The target is a MarR family transcriptional regulator.

Target sequence: MDAEGNEKTMESLLRLDQQICFALYGAAHAFTRAYKPLLDPIGLTYPQYLVMMALWEKETSTVKALGEMLGLDSGTLSPLLKRLEHAGLITRKRGTVDERQVLVALTPKGADLKKEGVKIMAAIGGATGCGLEELAQLRDQVNALKEGLSRP

Starting minibinder: SKRERLLKKALKIVEILLENADDSQAIRIKRLRSDIRIFLNSDVGDGSLKALVDLEFVKSALEKLFENSDNVSDEAKDALKDFKKEFKKFQ

Predicted complex (target, then binder):
């Protein structure tokens, strides 16, 4: 390889289309854009939908537990919960045993959205053009990458 | 069952699409075919949430394949229209 070949190889490594971080950044935004037209009719943004998905799994939780599950700090999570409560989808109240804890529970209206939420998830999955096994493998690979970056 | 009938209709659509697919489209179509076959082998009742999820996935995947395909036959278009009509009744 001549010096010109080495220089072109270094320049190609600096391109955006060679960056895994940019690919993941773009995929996250593509999911957000794909979800929006399906979520708008039920009055949810994508972050609100993720909160609802966690609650459909457990029905009740603490704000602390939701933050841990979603990887969100209180500054991000509290406004989302306030908007969901205003929409009548959840309730928040202080714990009776430990008043420092805030309990979050689905209302009947919030619970009733689960069927629509699951249909939206299925529709997005189908729209990827990927098979189910392929999607599961991709999820596991991305989670492993995320885990590696989070280690001290 | 109604679910099985819908999945068999979807399988027929997939086979029609494969007849004229290029290599990249064929890979995507075959992946959907595999998923439909897995769903057909599952012991799932018509009234379950899983039946609805599986059919919604298939419907959306079919719509995506049609959106990305050139010169889709009238046979395939009619079959998709029929599938969608029957799925609406299932819901």
């Amino acid at each position: 390889m001549d010096a010109e070949g080495n220089e072109k190889t270094m320049e190609s490594l600096l391109r955006l289309d060679q960056q895994i971080c940019f690919a993941l950044y773009g995929a996250a935004h593509a999911f957000t854009r794909a979800y929006k037209p399906l979520l708008d009719p039920i009055g949810l943004t994508y972050p609100q939908y993720l909160v609802m998905m966690a609650l459909w799994e457990k029905e009740t939780s603490t704000v602390k537990a939701l933050g841990e599950m979603l990887g969100l700090d209180s500054g991000t999570l509290s406004p989302l919960l306030k908007r969901l409560e205003h929409a009548g989808l959840i309730t928040r109240k202080r714990g009776t045993v430990d008043e420092r804890q805030v309990l979050v529970a689905l209302t009947p209206k919030g619970a009733d959205l689960k069927k629509e939420g699951v249909k939206i998830m299925a529709a997005i999955g189908g729209a990827t053009g990927c098979g189910l096994e392929e999607l599961a493998q991709l999820r596991d690979q991305v989670n492993a990458l995320k885990e590696g970056l989070s280690r001290p | 069952s109604k679910r099985e009938r819908l999945l068999k209709k979807a399988l027929k659509i997939v086979e029609i699409l494969l007849e004229n697919a290029d290599d990249s489209q064929a890979i995507r179509i075959k992946r959907l075919r595999s998923d439909i076959r897995i769903f057909l082998n599952s012991d799932v009742g018509d009234g379950s949430l899983k039946a609805l999820v599986d059919l919604e996935f298939v419907k959306s995947a079919l719509e995506k394949l049609f959106e990305n395909s050139d010169n889709v036959s009238d046979e395939a278009k009619d079959a998709l229209k029929d599938f969608k009509k029957e799925f609406k009744k299932f819901q």

All structures and binding outcomes here are computed predictions, not measurements.

## Variant 1: V53A+L80F

Binder V53, in helix 3, rests against target V118, while L80 in helix 4 has no steady target contact. With V53A+L80F, predicted affinity is higher, and this becomes the current lead. A53 only grazes target V118 and A122, F80 stays off the interface, and binder L49 trades target V118 for K114. The smaller alanine may let the helix settle differently, but F80 could also contribute through the fold.

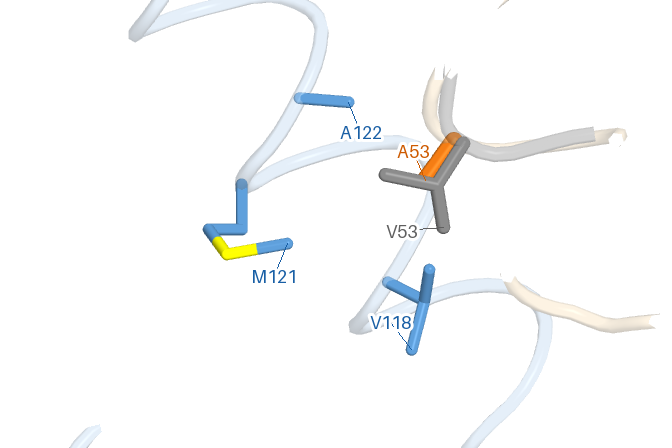
V53A near target V118, M121 and A122, with the old side chain gray, the new one orange and target residues blue. Throughout, dashed lines are the polar contacts of just the one model drawn; the description keeps to bonds found in a majority of the models.

## Variant 2: R28K+L65H

R28 in binder helix 2 just brushes target G129, and L65 in helix 3 makes no lasting contact. Predicted affinity is about the same, so the lead stays. K28 keeps the positive charge and the glancing contact, and H65 does not engage the target.

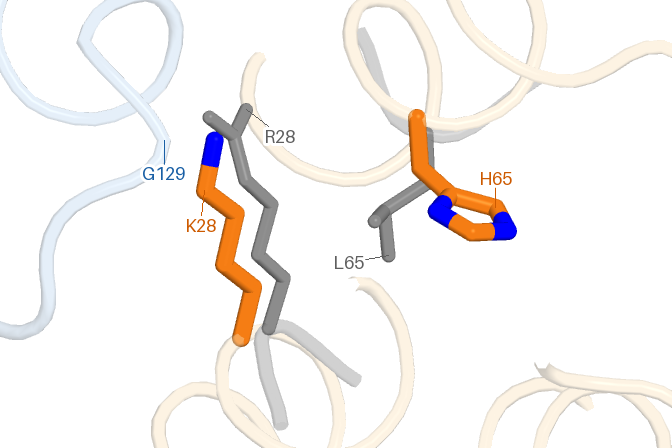
R28K and L65H beside target G129.

## Variant 3: R28K+D54F+S69A

R28K returns at the contact with target G129, joined by mutations at D54 (helix 3) and S69 (a loop), neither of which steadily touches the target. This is a poorer predicted binder. F54 reaches target L132, but binder F39 loses that leucine and L49 loses target K114. The new ring may be displacing F39, though no mutation is isolated.

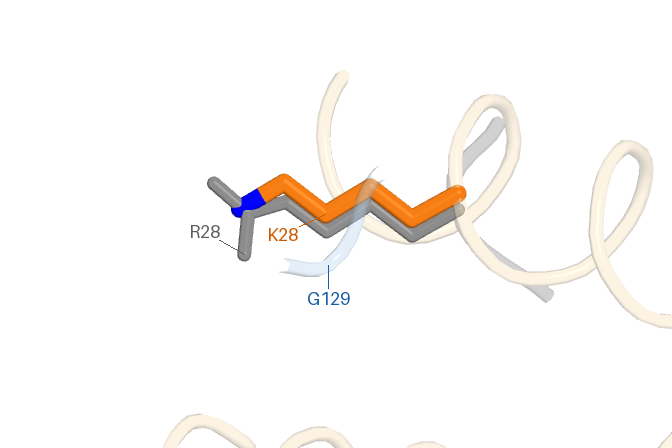
R28K next to target G129.

## Variant 4: L49K+Q91H

In the current lead, L49 of helix 3 lies against target K114 and K115, and the terminal Q91 skims target K119. Predicted affinity is much lower, and no reliable complex emerges. Leucine can cover the hydrocarbon stems of lysines, whereas K49 brings another positive charge among them. Repulsion is plausible, although Q91H may share the blame.

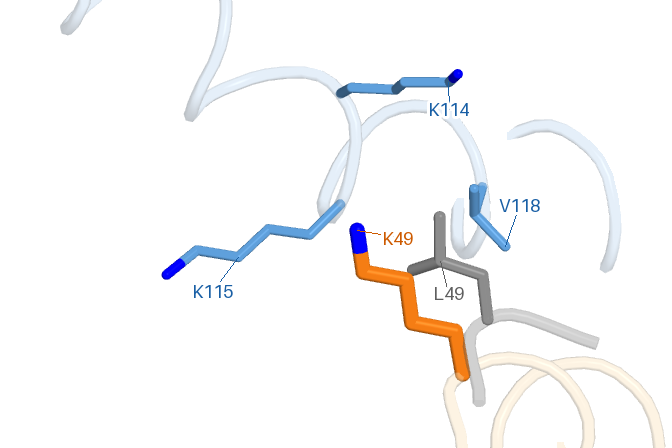
L49K with target K114, K115 and V118.

## Variant 5: R31I+A61Q

R31 in helix 2 forms a salt bridge with target E134, and A61 in helix 3 sits against target G126. The variant is far inferior by the score, and its placement on the target is uncertain. Isoleucine cannot pair with glutamate, and glutamine may be too long for a spot so near the target backbone. Either could explain the loss.

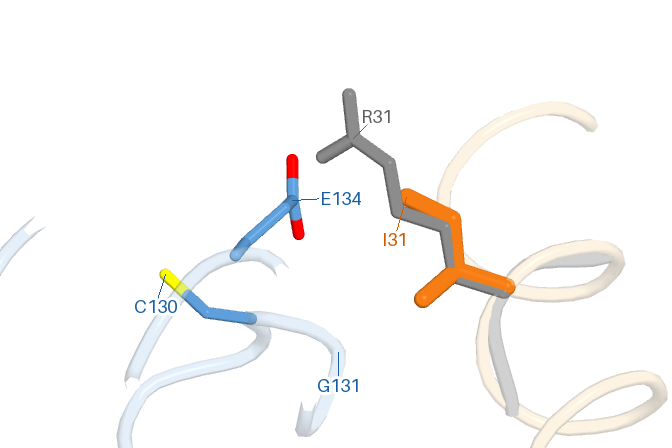
R31I near target C130, G131 and E134, with the variant overlaid on the lead's pose.

## Variant 6: R3Y+A61S+L65H

Of these binder residues, only A61 has a steady contact, with target G126; R3 in helix 1 and L65 have none. The result is a better predicted binder, and all three mutations carry forward. S61 still fits against G126, H65 lightly touches target G129, and Y3 stays off the interface. Binder R28 gains a hydrogen bond to the backbone of target T128. That bond may explain the gain, but which mutation encourages it is unclear.

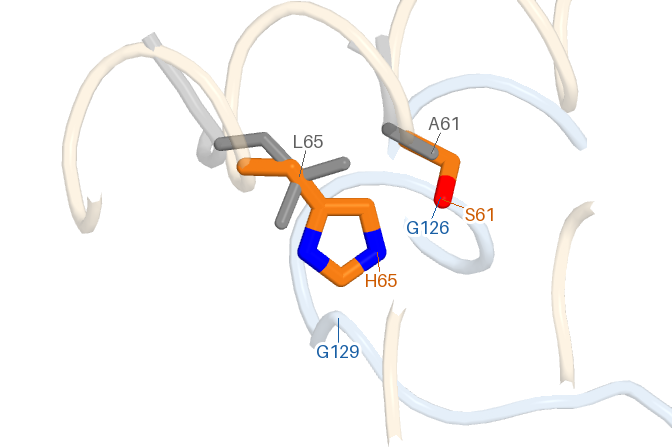
A61S and L65H alongside target G126 and G129.

## Variant 7: R31D+L49I+H65R

Binder R31 pairs with target E134, L49 leans on target K114 and K115, and H65 grazes target G129. Predicted affinity comes out lower. D31 puts a negative charge close to E134, I49 shifts to target V118, and R65 remains marginal. Binder R28 loses its bonds to the target backbone at T128 and G129, and S61 leaves target G126. Turning attraction into repulsion at position 31 is the likeliest cause.

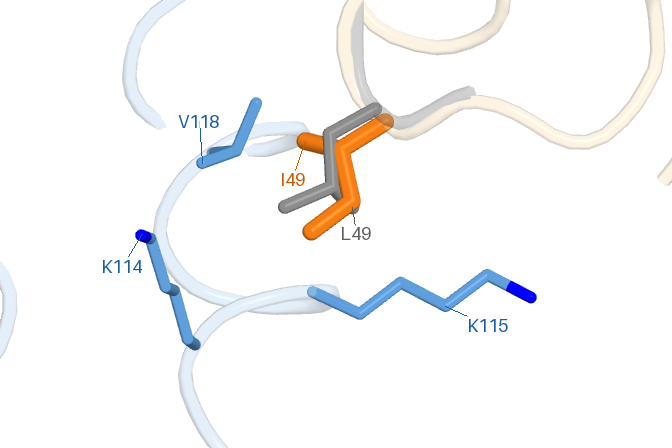
L49I among target K114, K115 and V118.

## Variant 8: L49V+S61D+K64L

These mutations span helix 3, where L49 meets target K114 and K115, S61 meets G126, and K64 lies across A127 and G129. The variant is a much poorer predicted binder, with no dependable binding mode. Valine shortens one contact, aspartate brings charge against the target backbone, and leucine removes a long, charged side chain. Their effects cannot be separated.

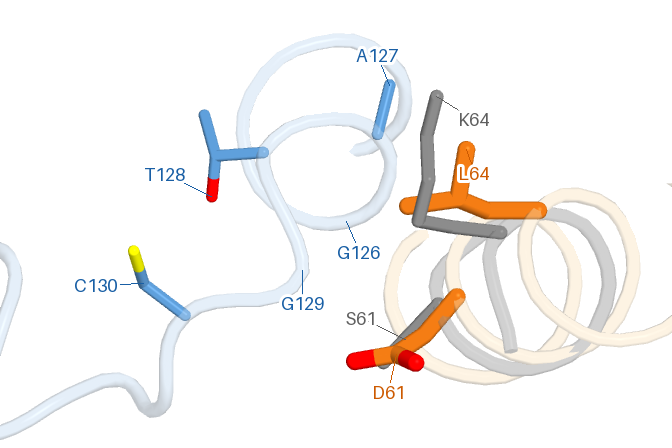
K64L and S61D by target residues G126 through C130.

## Variant 9: E56I+K64Y

E56, midway along helix 3, contacts target K119, A122 and A123, while K64 covers target A127 and G129. Predicted affinity is far lower, and the complex cannot be modelled with confidence. Isoleucine gives up a negative charge near K119, and tyrosine puts a rigid ring where a flexible chain lay. This variant alone cannot say which matters.

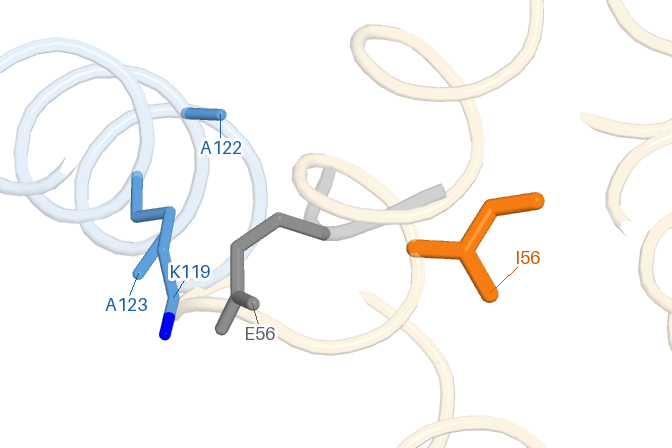
E56I near target K119, A122 and A123, superimposed on the lead's pose.

## Variant 10: D35F+F57M

D35 in helix 2 touches target L132 and hydrogen bonds to its backbone. F57 in helix 3 spreads over target A122, G125, G126 and L132. By the score, the pair is greatly inferior, and no convincing pose is found. Phenylalanine cannot make the aspartate's hydrogen bond, and methionine lacks a flat face to lay over glycines, so both sites may suffer.

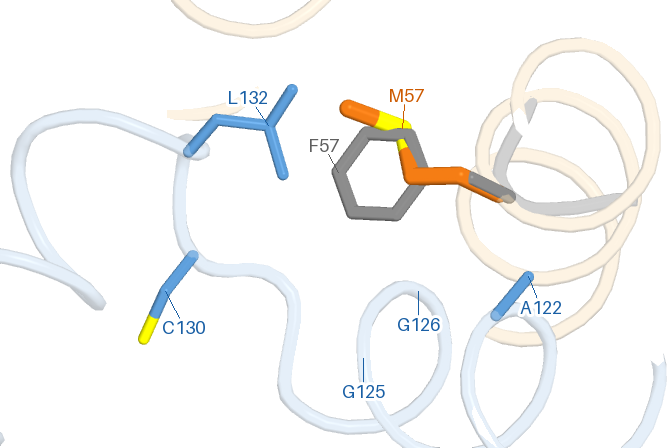
F57M with target A122, G125, G126 and L132, placed on the lead's pose.

## Variant 11: E56M+S61D

Here the mutations replace E56, against target K119, A122 and A123, and S61, against target G126. Predicted affinity ends up much lower. Both new side chains keep those partners, and binder L49 loses target K114, so the contacts explain little. S61D also appears in variant 8, and I suspect that a carboxylate is costly so close to the end of the target helix, where backbone carbonyls point.

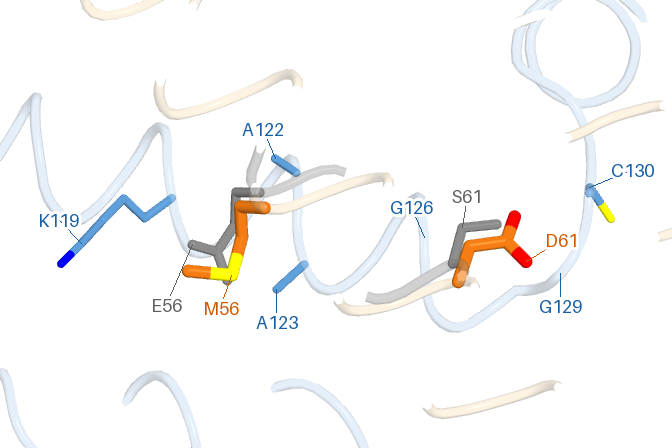
E56M and S61D facing target K119, A122, A123 and G126.

## Variant 12: R28K+D43G+S60N

R28 now hydrogen bonds to the target backbone at T128 and G129, and loop residue D43 has no steady contact. S60 in helix 3 nestles against target A123 and G126, bonding to the backbone of A123 and A127. This makes a far poorer predicted binder, without a trustworthy pose. Asparagine may crowd the serine's site. R28K seemed harmless in variant 2, but arginine has more to lose now, and G43 could loosen the loop.

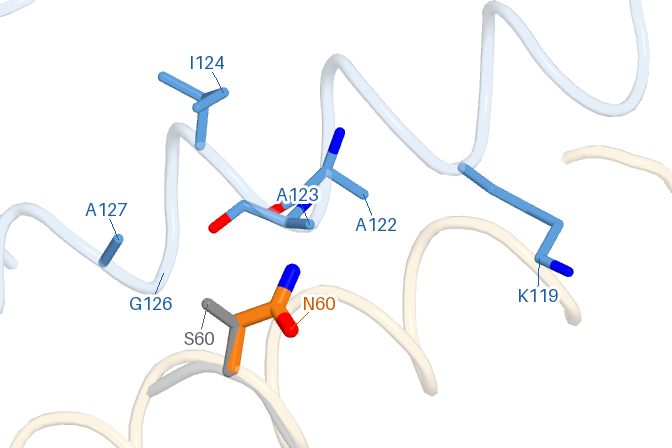
S60N near target A123, G126 and A127, overlaid on the lead's pose.

## Variant 13: I16L+E56I

I16 in helix 1 lies away from the interface, and E56 touches target K119, A122 and A123. The variant is superior by the score and becomes the current lead. L16 makes no steady contact, while I56 keeps the glutamate's partners, plausibly suiting the alanines and the lysine stem better.

Binder R28 now presses against target G129, and R31 against E134. Binder L49 moves from target K114 to V118, and L52 lets go of target K115. I16L may contribute, but since I56 is acceptable here, K64Y becomes the main suspect in variant 9.

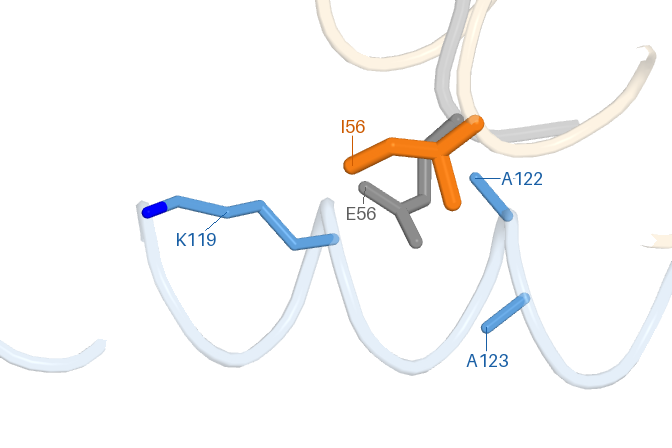
E56I against target K119, A122 and A123.

## Variant 14: D35W+K64T

D35 holds the backbone of target L132, and K64 runs over target A127 and G129. With these mutations, predicted affinity is much lower. W35 touches L132 without the hydrogen bond. T64 keeps the lysine's partners and adds a bond to the A127 backbone, but binder R28 loses its grip on target T128 and G129. The bulky tryptophan may be pushing helix 2 off the target loop.

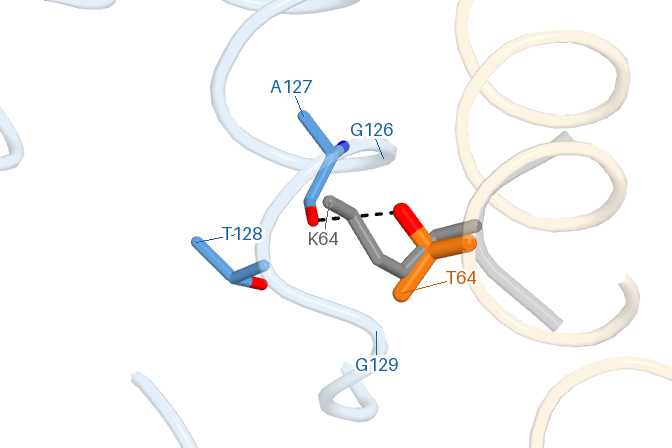
K64T beside target G126, A127, T128 and G129.

## Variant 15: D35S+A53V+F57S

Binder D35 bonds to target L132, A53 skims target V118 and A122, and F57 covers target A122, G125, G126 and L132. The combination is far inferior by the score. S35 loses steady contact and S57 only brushes A122 and G126, although V53 does rest on A122. Binder R28 also loses target G129. Shrinking both side chains around L132 probably costs more than valine can repay.

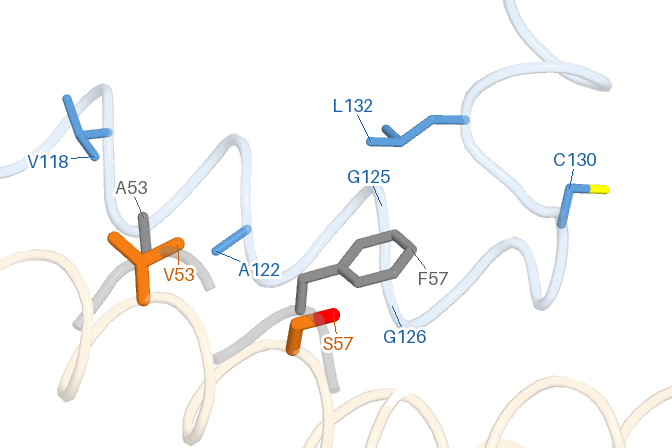
F57S and A53V opposite target V118, A122, G125, G126 and L132.

## Variant 16: R28Y+F57S+S60Q

R28 bonds to the target backbone at T128 and G129, and S60 at A123 and A127, while F57 lies between target A122 and L132. A much poorer predicted binder results, with no well-defined complex. The variant removes the central ring and alters both hydrogen-bonding side chains, so any of these mutations could be responsible.

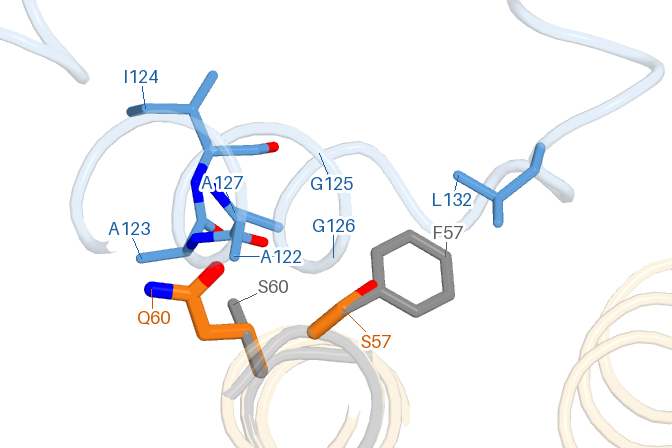
F57S and S60Q along target A122 through A127 and L132, mapped onto the lead's pose.

## Variant 17: D35M+L52Y

D35 is the binder's link to the backbone of target L132, and L52 in helix 3 touches target K119. Predicted affinity is again far lower. M35 and Y52 keep those partners, and binder L49 gains K119, but the L132 hydrogen bond disappears, as do R28's contacts with target T128 and G129. The echo of variant 14 suggests that D35 helps position helix 2 against the target loop.

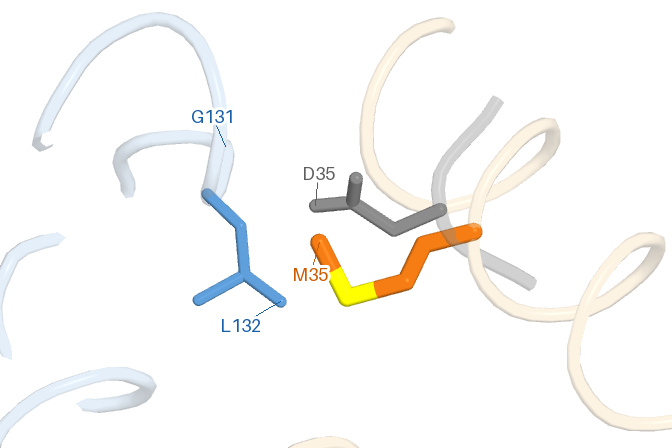
D35M next to target G131 and L132.

## Variant 18: R31Y+F57I

R31 lies along target E134 in a salt bridge, and F57 spans target A122, G125, G126 and L132. This variant is greatly inferior by the score. Y31 touches target G131 and E134 but has no charge to offer, and I57 keeps A122 and L132 while leaving the glycines uncovered. Binder R28 and K64 also stop resting on target G129. Hydrophobicity alone seems insufficient at position 57, though the lost salt bridge may matter as much.

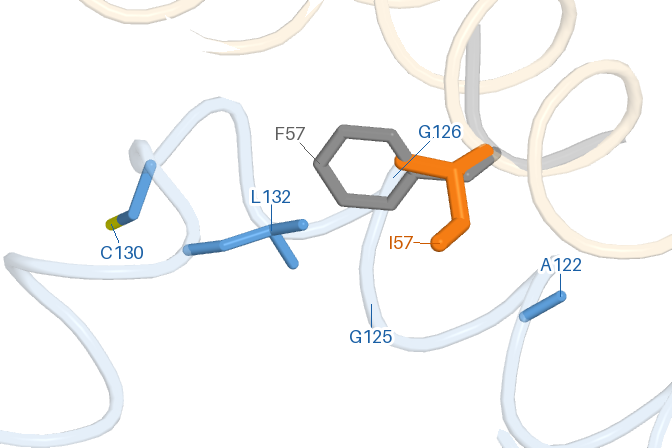
F57I with target A122, G125, G126 and L132.

## What the target asks of a binder

The best design is variant 13, carrying R3Y+I16L+V53A+E56I+A61S+L65H+L80F. Its predicted affinity is far higher than that of the starting design, and its interface is modelled with confidence.

Final sequence: SKYERLLKKALKIVELLLENADDSQAIRIKRLRSDIRIFLNSDVGDGSLKALADLIFVKSSLEKHFENSDNVSDEAKDAFKDFKKEFKKFQ

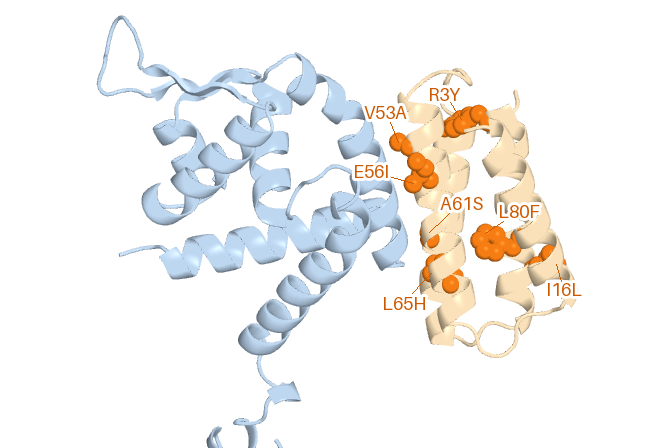
The final complex, with the target pale blue, the binder pale orange and side chains that differ from the start as orange spheres.

Because mutations came in groups, the preferences at single positions are inferences. Along the target helix from K115 to A127, the predictions favor nonpolar side chains on binder helix 3: L49 and L52 against V118 and the lysine stems, a small A53, I56 over the alanines, and the flat ring of F57 over the glycines. Where the helices come closest, they favor small residues at 60 and 61, with S60 bonding to the target backbone. Binder K64 and H65 rest at the start of the target loop.

Around that loop, the predictions favor precise polar contacts from binder helix 2: R28 to the backbone of T128 and G129, D35 to the backbone of L132, and R31 to E134. Binder F39 joins F57 against the L132 side chain.

They disfavor positive charge at binder position 49, negative charge at 31 or 61, larger residues at 60, and replacing F57 or K64. Above all, avoid trading D35 or R31 for hydrophobic bulk, which can keep touching the target while losing the hydrogen bond or charge pair.